# Substitutions in a nanobody against a Paraburkholderia zinc-finger protein

The target, a zinc-finger domain-containing protein from Paraburkholderia, or possibly one domain of it: MSDLHRQDRIDELVQKLSAMLTVTCGECGEPFRRMSDNIQDNYMWACADMARKLQDLILGTSKANRTTAENDHA

The starting nanobody: QVQLQESGGGLVQAGGSLRLSCAASGSISSEMILGWYRQAPGKLRELVAAIMRGGTTRYADSVKGRFTISRDNAKNTVYLQMNSLKAEDTAVYYCNAENLVALLVYDYWGQGTQVTVSS

Here is the predicted structure of the unmutated complex.
Amino acid sequence: MSDLHRQDRIDELVQKLSAMLTVTCGECGEPFRRMSDNIQDNYMWACADMARKLQDLILGTSKANRTTAENDHA
Amino acid sequence: QVQLQESGGGLVQAGGSLRLSCAASGSISSEMILGWYRQAPGKLRELVAAIMRGGTTRYADSVKGRFTISRDNAKNTVYLQMNSLKAEDTAVYYCNAENLVALLVYDYWGQGTQVTVSS
Repeated sequence: MSDLHRQDRIDELVQKLSAMLTVTCGECGEPFRRMSDNIQDNYMWACADMARKLQDLILGTSKANRTTAENDHA
Repeated sequence: QVQLQESGGGLVQAGGSLRLSCAASGSISSEMILGWYRQAPGKLRELVAAIMRGGTTRYADSVKGRFTISRDNAKNTVYLQMNSLKAEDTAVYYCNAENLVALLVYDYWGQGTQVTVSS
């Protein structure tokens, strides 16, 4: 039951984040790459914030509470 | 892999200044958000400052006007200039690199550097 609401939130975030990131990639991303540094920065920061929310819903971890470097990811 | 190396921590008197540096090496993404977090004894780790590739910044309210984050994209290095230091700034400071790959967020952390502000 509570897992159904959490799963709906995960599905929504995946769809929204995927759509936002598509705007930045490949030939579709040419207009994005011509925008100002400030626009690109804030857009990508919004994407990162959304990805963090998604990760927290799936894994239950908080960036602020992590004490160990996970430097083995590439 | 990404490796982070902090430097510049130490003991400083209240009202003093200190500059932290963090060099990132390895598989660096141009889209990484670089930043500094701190953790005081008995407290949760908190964001101090973060900076995007294009220079856009975020600061914790408690450090605004006193701390300045900057980055050198050619060296993949982030700096934290800490002015007007207070006893409450005493903490271990951690360098962080955040990388968004597809839908996943990867965090890379340094080992931490101690900053101690004597009153």

The site was helical, and all three binding loops of the nanobody reached it. CDR1 and CDR2 gathered around the target's Trp45, with CDR2 also hydrogen bonding to Asp41. CDR3 laid hydrophobic side chains against the target's Val14, Leu17, Cys47 and Ala51, and formed salt bridges with its Arg52. Residues are numbered sequentially along each chain, without an antibody numbering scheme.

Every structure and binding outcome here came from a computer prediction, and none from an experiment. Each step altered the parent sequence, meaning the best design up to that point, and was compared with it.

## Step 1: glutamate 98 to glutamine, leucine 100 to phenylalanine

For the Gln98/Phe100 variant, predicted affinity declined. In CDR3, Leu100 had touched only the target's Cys47, whereas the phenylalanine also reached Leu21, Met44, Ala48 and Ala51. Meanwhile, the neutral Gln98 reduced a salt bridge with the target's Arg52 to a hydrogen bond. Losing that charge may have outweighed the added packing, but the effects could not be separated. The parent sequence was retained.

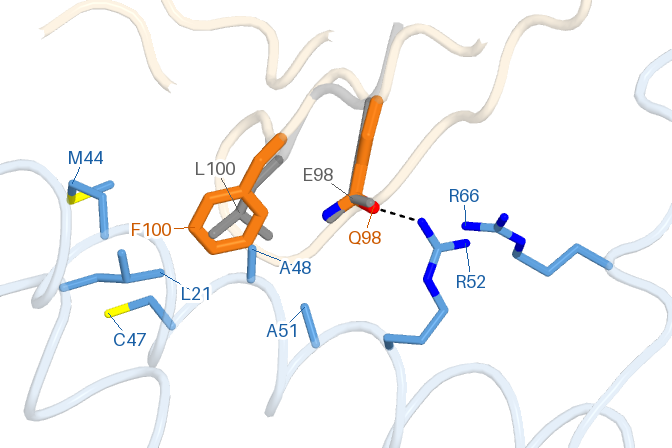
Glutamate 98 to glutamine and leucine 100 to phenylalanine, with old side chains in gray, new ones in orange, and target residues including Leu21, Cys47 and Arg52 in blue. Dashes in these pictures mark polar contacts in a single prediction; some don't hold up in repeat predictions, and the text doesn't count them.

## Step 2: leucine 100 to arginine

With Arg100, predicted binding weakened sharply, and the variant was dropped. The complex could not be modelled reliably, so no new contacts could be read. The leucine had rested against the target's Cys47 in a largely nonpolar patch, where burying a charge was probably costly.

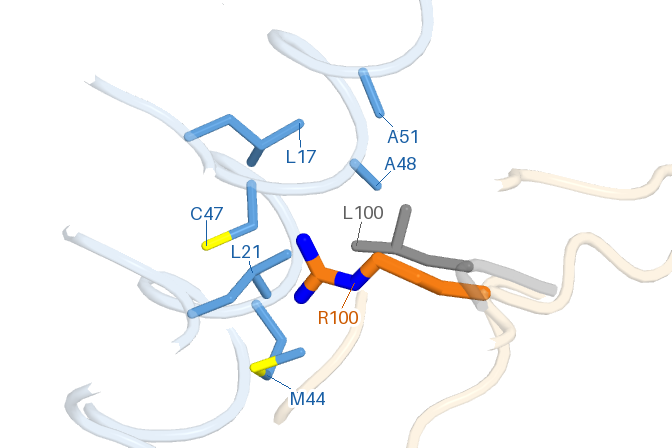
Leucine 100 to arginine, overlaid on the parent's pose, near the target's Leu21, Met44 and Cys47.

## Step 3: alanine 50 to lysine, leucine 103 to isoleucine

The Lys50/Ile103 variant was predicted to lose affinity and was discarded. In CDR3, Ile103 kept the leucine's contacts with the target's Val14 and Leu17 and added Leu54. In CDR2, Lys50 still met the target's Trp45 but brought a positive charge close to its Arg52, while the binder's Ile33 lost contact with Trp45. Repulsion and crowding were plausible causes, although neither substitution was tested alone.

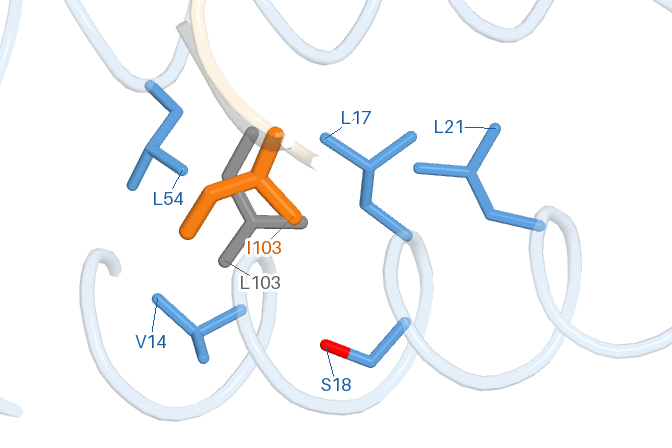
Leucine 103 to isoleucine, near the target's Val14, Leu17 and Leu54.

## Step 4: glutamate 31 to lysine, methionine 32 to phenylalanine

With Lys31 and Phe32 in place, modelled binding was reduced, and the parent stood. Neither CDR1 position held a consistent target contact before or after. Elsewhere, the binder's Thr56 traded packing against Trp45 for a hydrogen bond, and its Val105 lost contact with Arg52 and a backbone hydrogen bond to Gln55. Any harm therefore seemed indirect.

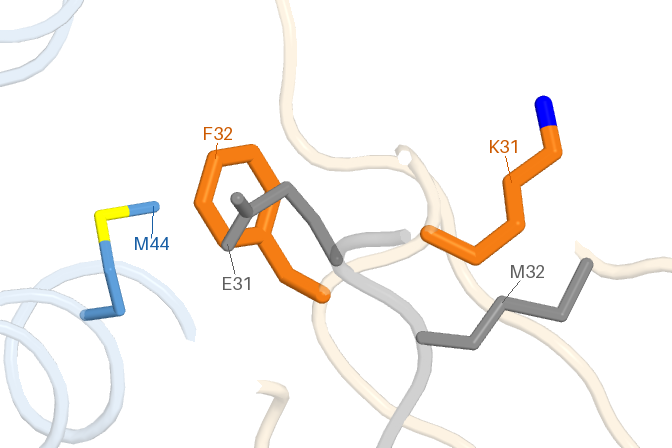
Glutamate 31 to lysine and methionine 32 to phenylalanine, near the target's Met44.

## Step 5: arginine 53 to threonine, asparagine 96 to glycine

For the Thr53/Gly96 variant, computed affinity fell steeply, no dependable binding arrangement emerged, and the pair was dropped. Arg53 in CDR2 had only grazed the target's Asp41, and Asn96 at the base of CDR3 had no regular partner on the target. Those contacts did not explain the loss, though a flexible glycine might have loosened the loop.

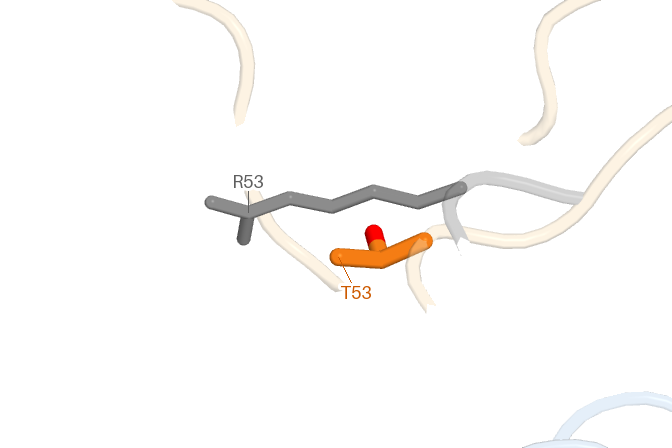
Arginine 53 to threonine, with no target residue near enough to be drawn.

## Step 6: methionine 52 to lysine, leucine 100 to lysine, aspartate 107 to tryptophan

With Lys52, Lys100 and Trp107, predicted binding weakened greatly, and this variant too was dropped without a trustworthy model of its complex. The binder's Met52 had lain against Asp41, Met44 and Trp45, its Leu100 against Cys47, and its Asp107 had paired with Arg52. Two hydrophobic side chains thus became charged and a salt-bridge partner vanished. Any of these could have contributed.

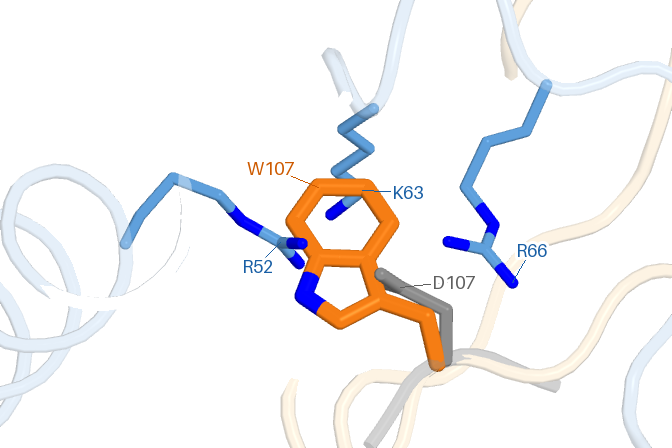
Aspartate 107 to tryptophan, overlaid on the parent's pose, near the target's Arg52, Lys63 and Arg66.

## Step 7: leucine 100 to phenylalanine, valine 105 to leucine

The Phe100/Leu105 variant was predicted to gain affinity and became the parent sequence. Phe100 again spread beyond the target's Cys47 to Leu21, Met44, Ala48 and Ala51. Leu105 kept the valine's contacts with Ala51 and Arg52 and gained Ala48, but gave up Gln55. The binder's Leu103 also reached Ser18, and its Thr56 switched from packing against Trp45 to hydrogen bonding with it.

The larger side chains probably filled the nonpolar surface better. Since Phe100 had also appeared in the weaker variant of step 1, its accompanying substitution evidently mattered.

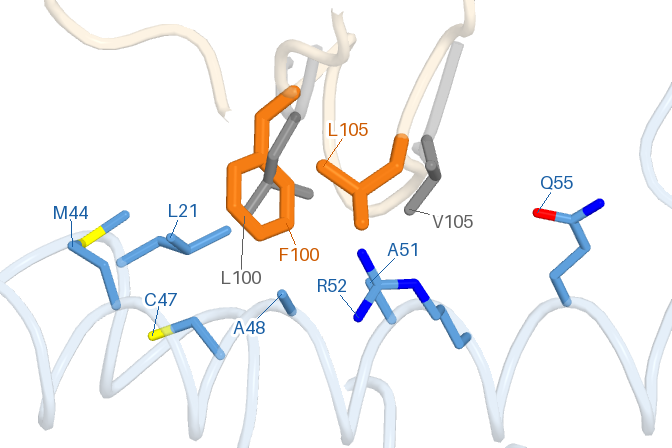
Leucine 100 to phenylalanine and valine 105 to leucine, near the target's Leu21, Met44, Ala48 and Ala51.

## Step 8: isoleucine 33 to valine, isoleucine 51 to valine

With both valines, modelled binding was reduced, so the isoleucines stayed. Position 33 in CDR1 still leaned on the target's Trp45, and position 51 in CDR2 still just brushed it. The unchanged contacts offered no explanation, although the smaller side chains may have fitted less snugly.

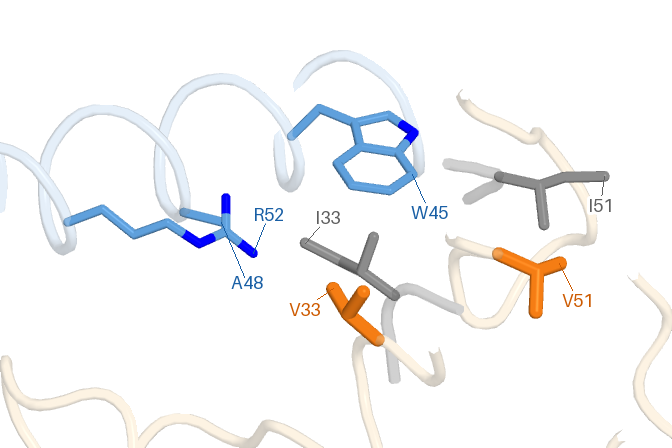
Isoleucines 33 and 51 to valine, near the target's Trp45, Ala48 and Arg52.

## Step 9: valine 101 to leucine

For the Leu101 variant, predicted affinity declined sharply, and the valine was kept. Val101 in CDR3 had made no lasting contact, whereas the leucine reached the target's Leu21. However, the binder's Phe100 lost Leu21 and Ala51, and its Leu103 lost Val14. The new contact apparently displaced more useful ones.

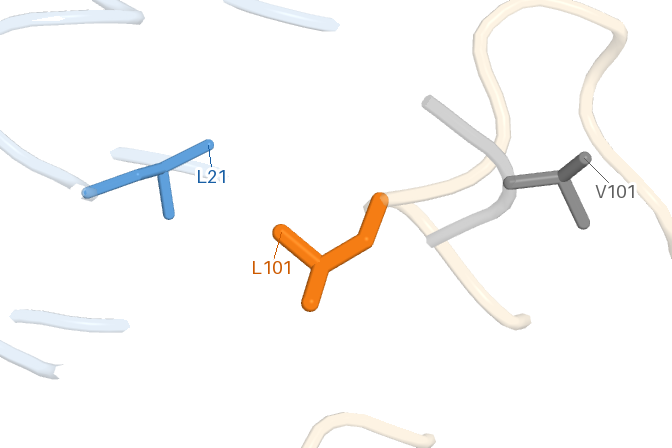
Valine 101 to leucine beside the target's Leu21, with the parent overlaid on the new pose.

## Step 10: tyrosine 106 to glutamate, tyrosine 108 to phenylalanine

With Glu106 and Phe108, computed binding weakened greatly, and both were rejected. Neither CDR3 position engaged the target consistently in the parent or the variant. Yet Phe100 again lost the target's Leu21 and Ala51, and Leu103 lost Val14, although Leu105 gained Gln55. One or both tyrosines may have supported the loop's shape.

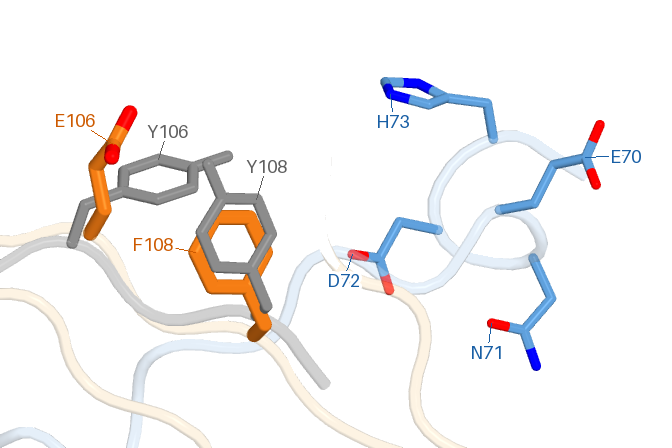
Tyrosine 106 to glutamate and tyrosine 108 to phenylalanine, near target residues Glu70 through His73.

## Step 11: leucine 104 to tryptophan

The Trp104 variant was predicted to gain affinity and became the parent sequence. Leu104 in CDR3 had lacked a stable contact, but the tryptophan settled against the target's Gln55, Ile58 and Leu59. As the only substitution, it could be credited with the gain. Its broad ring probably covered hydrophobic surface that the leucine could not reach.

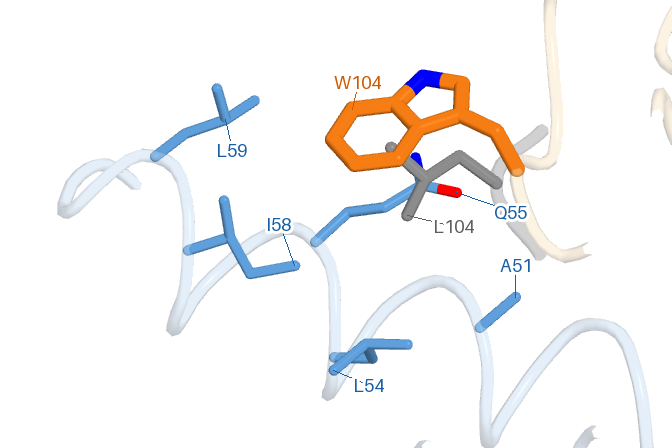
Leucine 104 to tryptophan, near the target's Gln55, Ile58 and Leu59.

## Step 12: glutamate 31 to isoleucine, glycine 55 to histidine, glutamate 98 to glutamine

With Ile31, His55 and Gln98, modelled binding was enhanced, and all three were carried forward. Ile31 remained without a regular contact, and His55 kept the glycine's backbone hydrogen bond to the target's Asp41. Gln98 exchanged salt bridges with the target's Arg52 and Lys63 for a hydrogen bond to Arg52.

The network around that arginine also shifted. The binder's Asp107 moved its salt bridge from Lys63 to Arg52, Leu105 gained a backbone hydrogen bond to Arg52, and the binder's Arg58 no longer sat close to that like charge. This may have compensated for the neutral Gln98, which had featured in a predicted loss in step 1, but no single substitution could be credited.

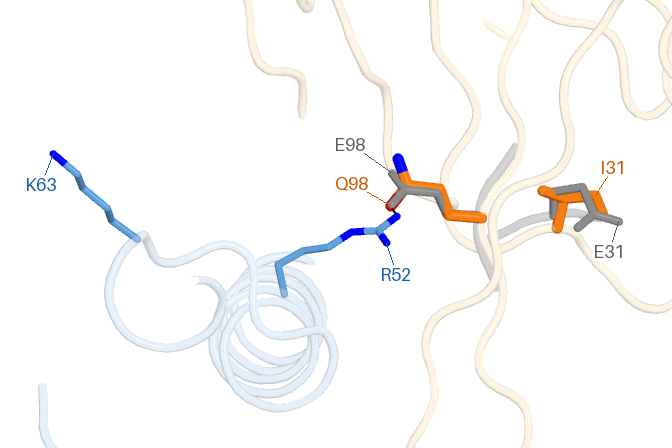
Glutamate 98 to glutamine and glutamate 31 to isoleucine, with the target's Arg52 and Lys63.

## Step 13: phenylalanine 100 to isoleucine, tryptophan 104 to phenylalanine

For the Ile100/Phe104 variant, predicted affinity declined, and the parent stood. Ile100 kept the target's Leu21, Cys47 and Ala51 but lost Leu17, Met44 and Ala48, while Phe104 no longer reached Leu59. The binder's Leu105 also lost its backbone hydrogen bond to Arg52. Both replacements were hydrophobic, which suggested that size mattered as well.

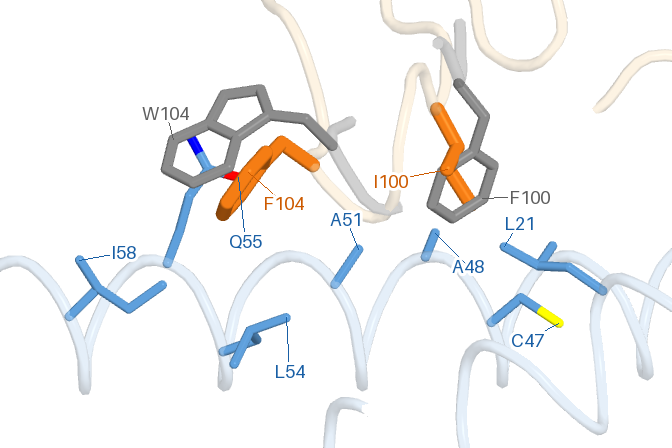
Phenylalanine 100 to isoleucine and tryptophan 104 to phenylalanine, near the target's Leu21, Cys47, Gln55 and Ile58.

## Step 14: arginine 53 to lysine

With Lys53, predicted binding held roughly steady, and the parent kept its arginine. Both side chains were positive and only skimmed the target's Asp41, so the exchange probably altered little at this edge of the interface.

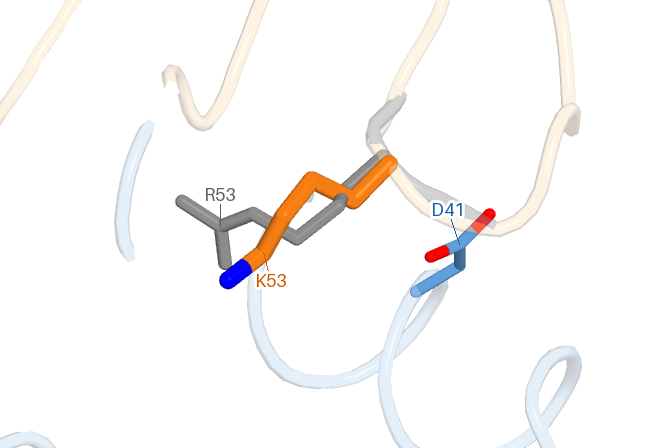
Arginine 53 to lysine, near the target's Asp41.

## Step 15: methionine 32 to glutamate

The Glu32 variant was predicted to lose affinity and was set aside. In this parent, Met32 of CDR1 lay against the target's Met44. Glutamate kept that contact, but a charged group was probably a poorer neighbor for the nonpolar side chain. Phe100 also lost the target's Leu17, and Leu105 lost Ala51. At the target's Trp45, Ala50 and Thr56 gained packing while Thr56 lost its hydrogen bond.

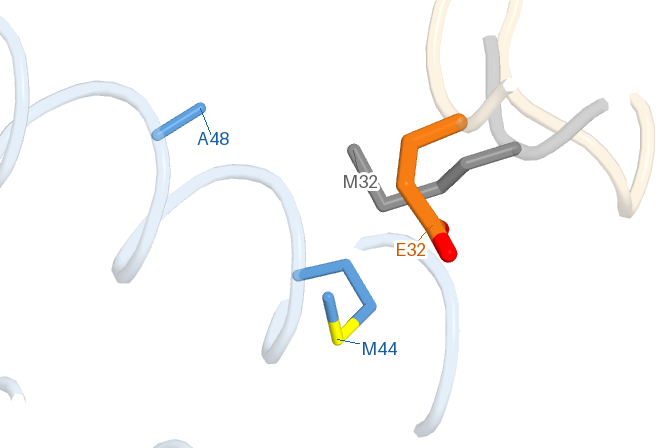
Methionine 32 to glutamate, near the target's Met44 and Ala48.

## Step 16: methionine 52 to phenylalanine, leucine 105 to valine

With Phe52 and Val105, modelled binding was greatly reduced, and the pair was rejected. Phe52 touched the same target residues as the methionine, but Val105 lost Ala51 and the backbone hydrogen bond to Arg52. The binder's Met32 lost Met44 and its Leu103 lost Val14, while Ala50 gained Trp45 and Thr56 moved a hydrogen bond from Trp45 to Asn38. The rigid ring, the shorter valine or both may have shifted the fit.

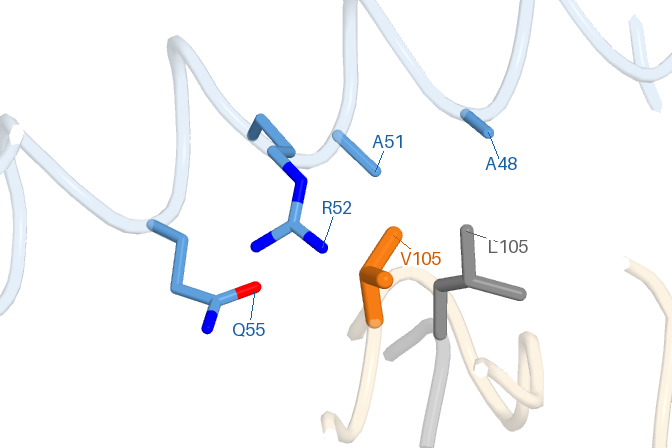
Leucine 105 to valine, near the target's Ala48, Ala51, Arg52 and Gln55.

## The final design

The best design was the one from step 12: QVQLQESGGGLVQAGGSLRLSCAASGSISSIMILGWYRQAPGKLRELVAAIMRGHTTRYADSVKGRFTISRDNAKNTVYLQMNSLKAEDTAVYYCNAQNFVALWLYDYWGQGTQVTVSS

It differed from the start by Ile31, His55, Gln98, Phe100, Trp104 and Leu105. Its predicted binding was far better, and its interface was modelled with confidence.

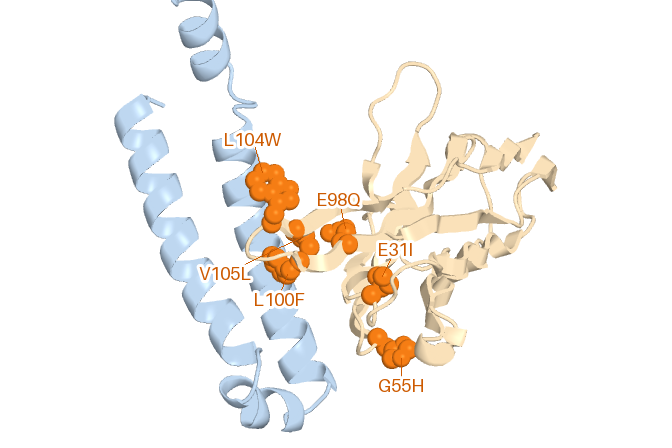
The final complex, with the target in pale blue, the binder in pale orange and the substituted side chains as orange spheres.

## What this target wants from a binder

The predictions favored large hydrophobic side chains in CDR3. Phe100 covered the patch around the target's Leu21, Met44 and Cys47, Leu103 met Val14, Leu17 and Ser18, and Leu105 lay over Ala48, Ala51 and Arg52. Trp104, reaching Gln55, Ile58 and Leu59, was the only substitution predicted to help on its own.

The favored design also surrounded the target's Met44 and Trp45 with nonpolar Met32, Ile33 and Met52, and gave its polar residues partners. Binder positions 54 to 56 hydrogen bonded to Asp41, and the binder's Arg58 paired with Asp49. The target's Arg52 was held by acidic Asp107, polar Gln98 and the backbone of Leu105.

The predictions argued against positive charge at binder position 100, glutamate at 32 and leucine at 101. Less certainly, because these came in combinations, they disfavored lysine at 50 or 52, smaller side chains at 33, 51, 100, 104 and 105, and replacing Asn96, Tyr106 or Tyr108, which may have supported CDR3 despite making little contact themselves.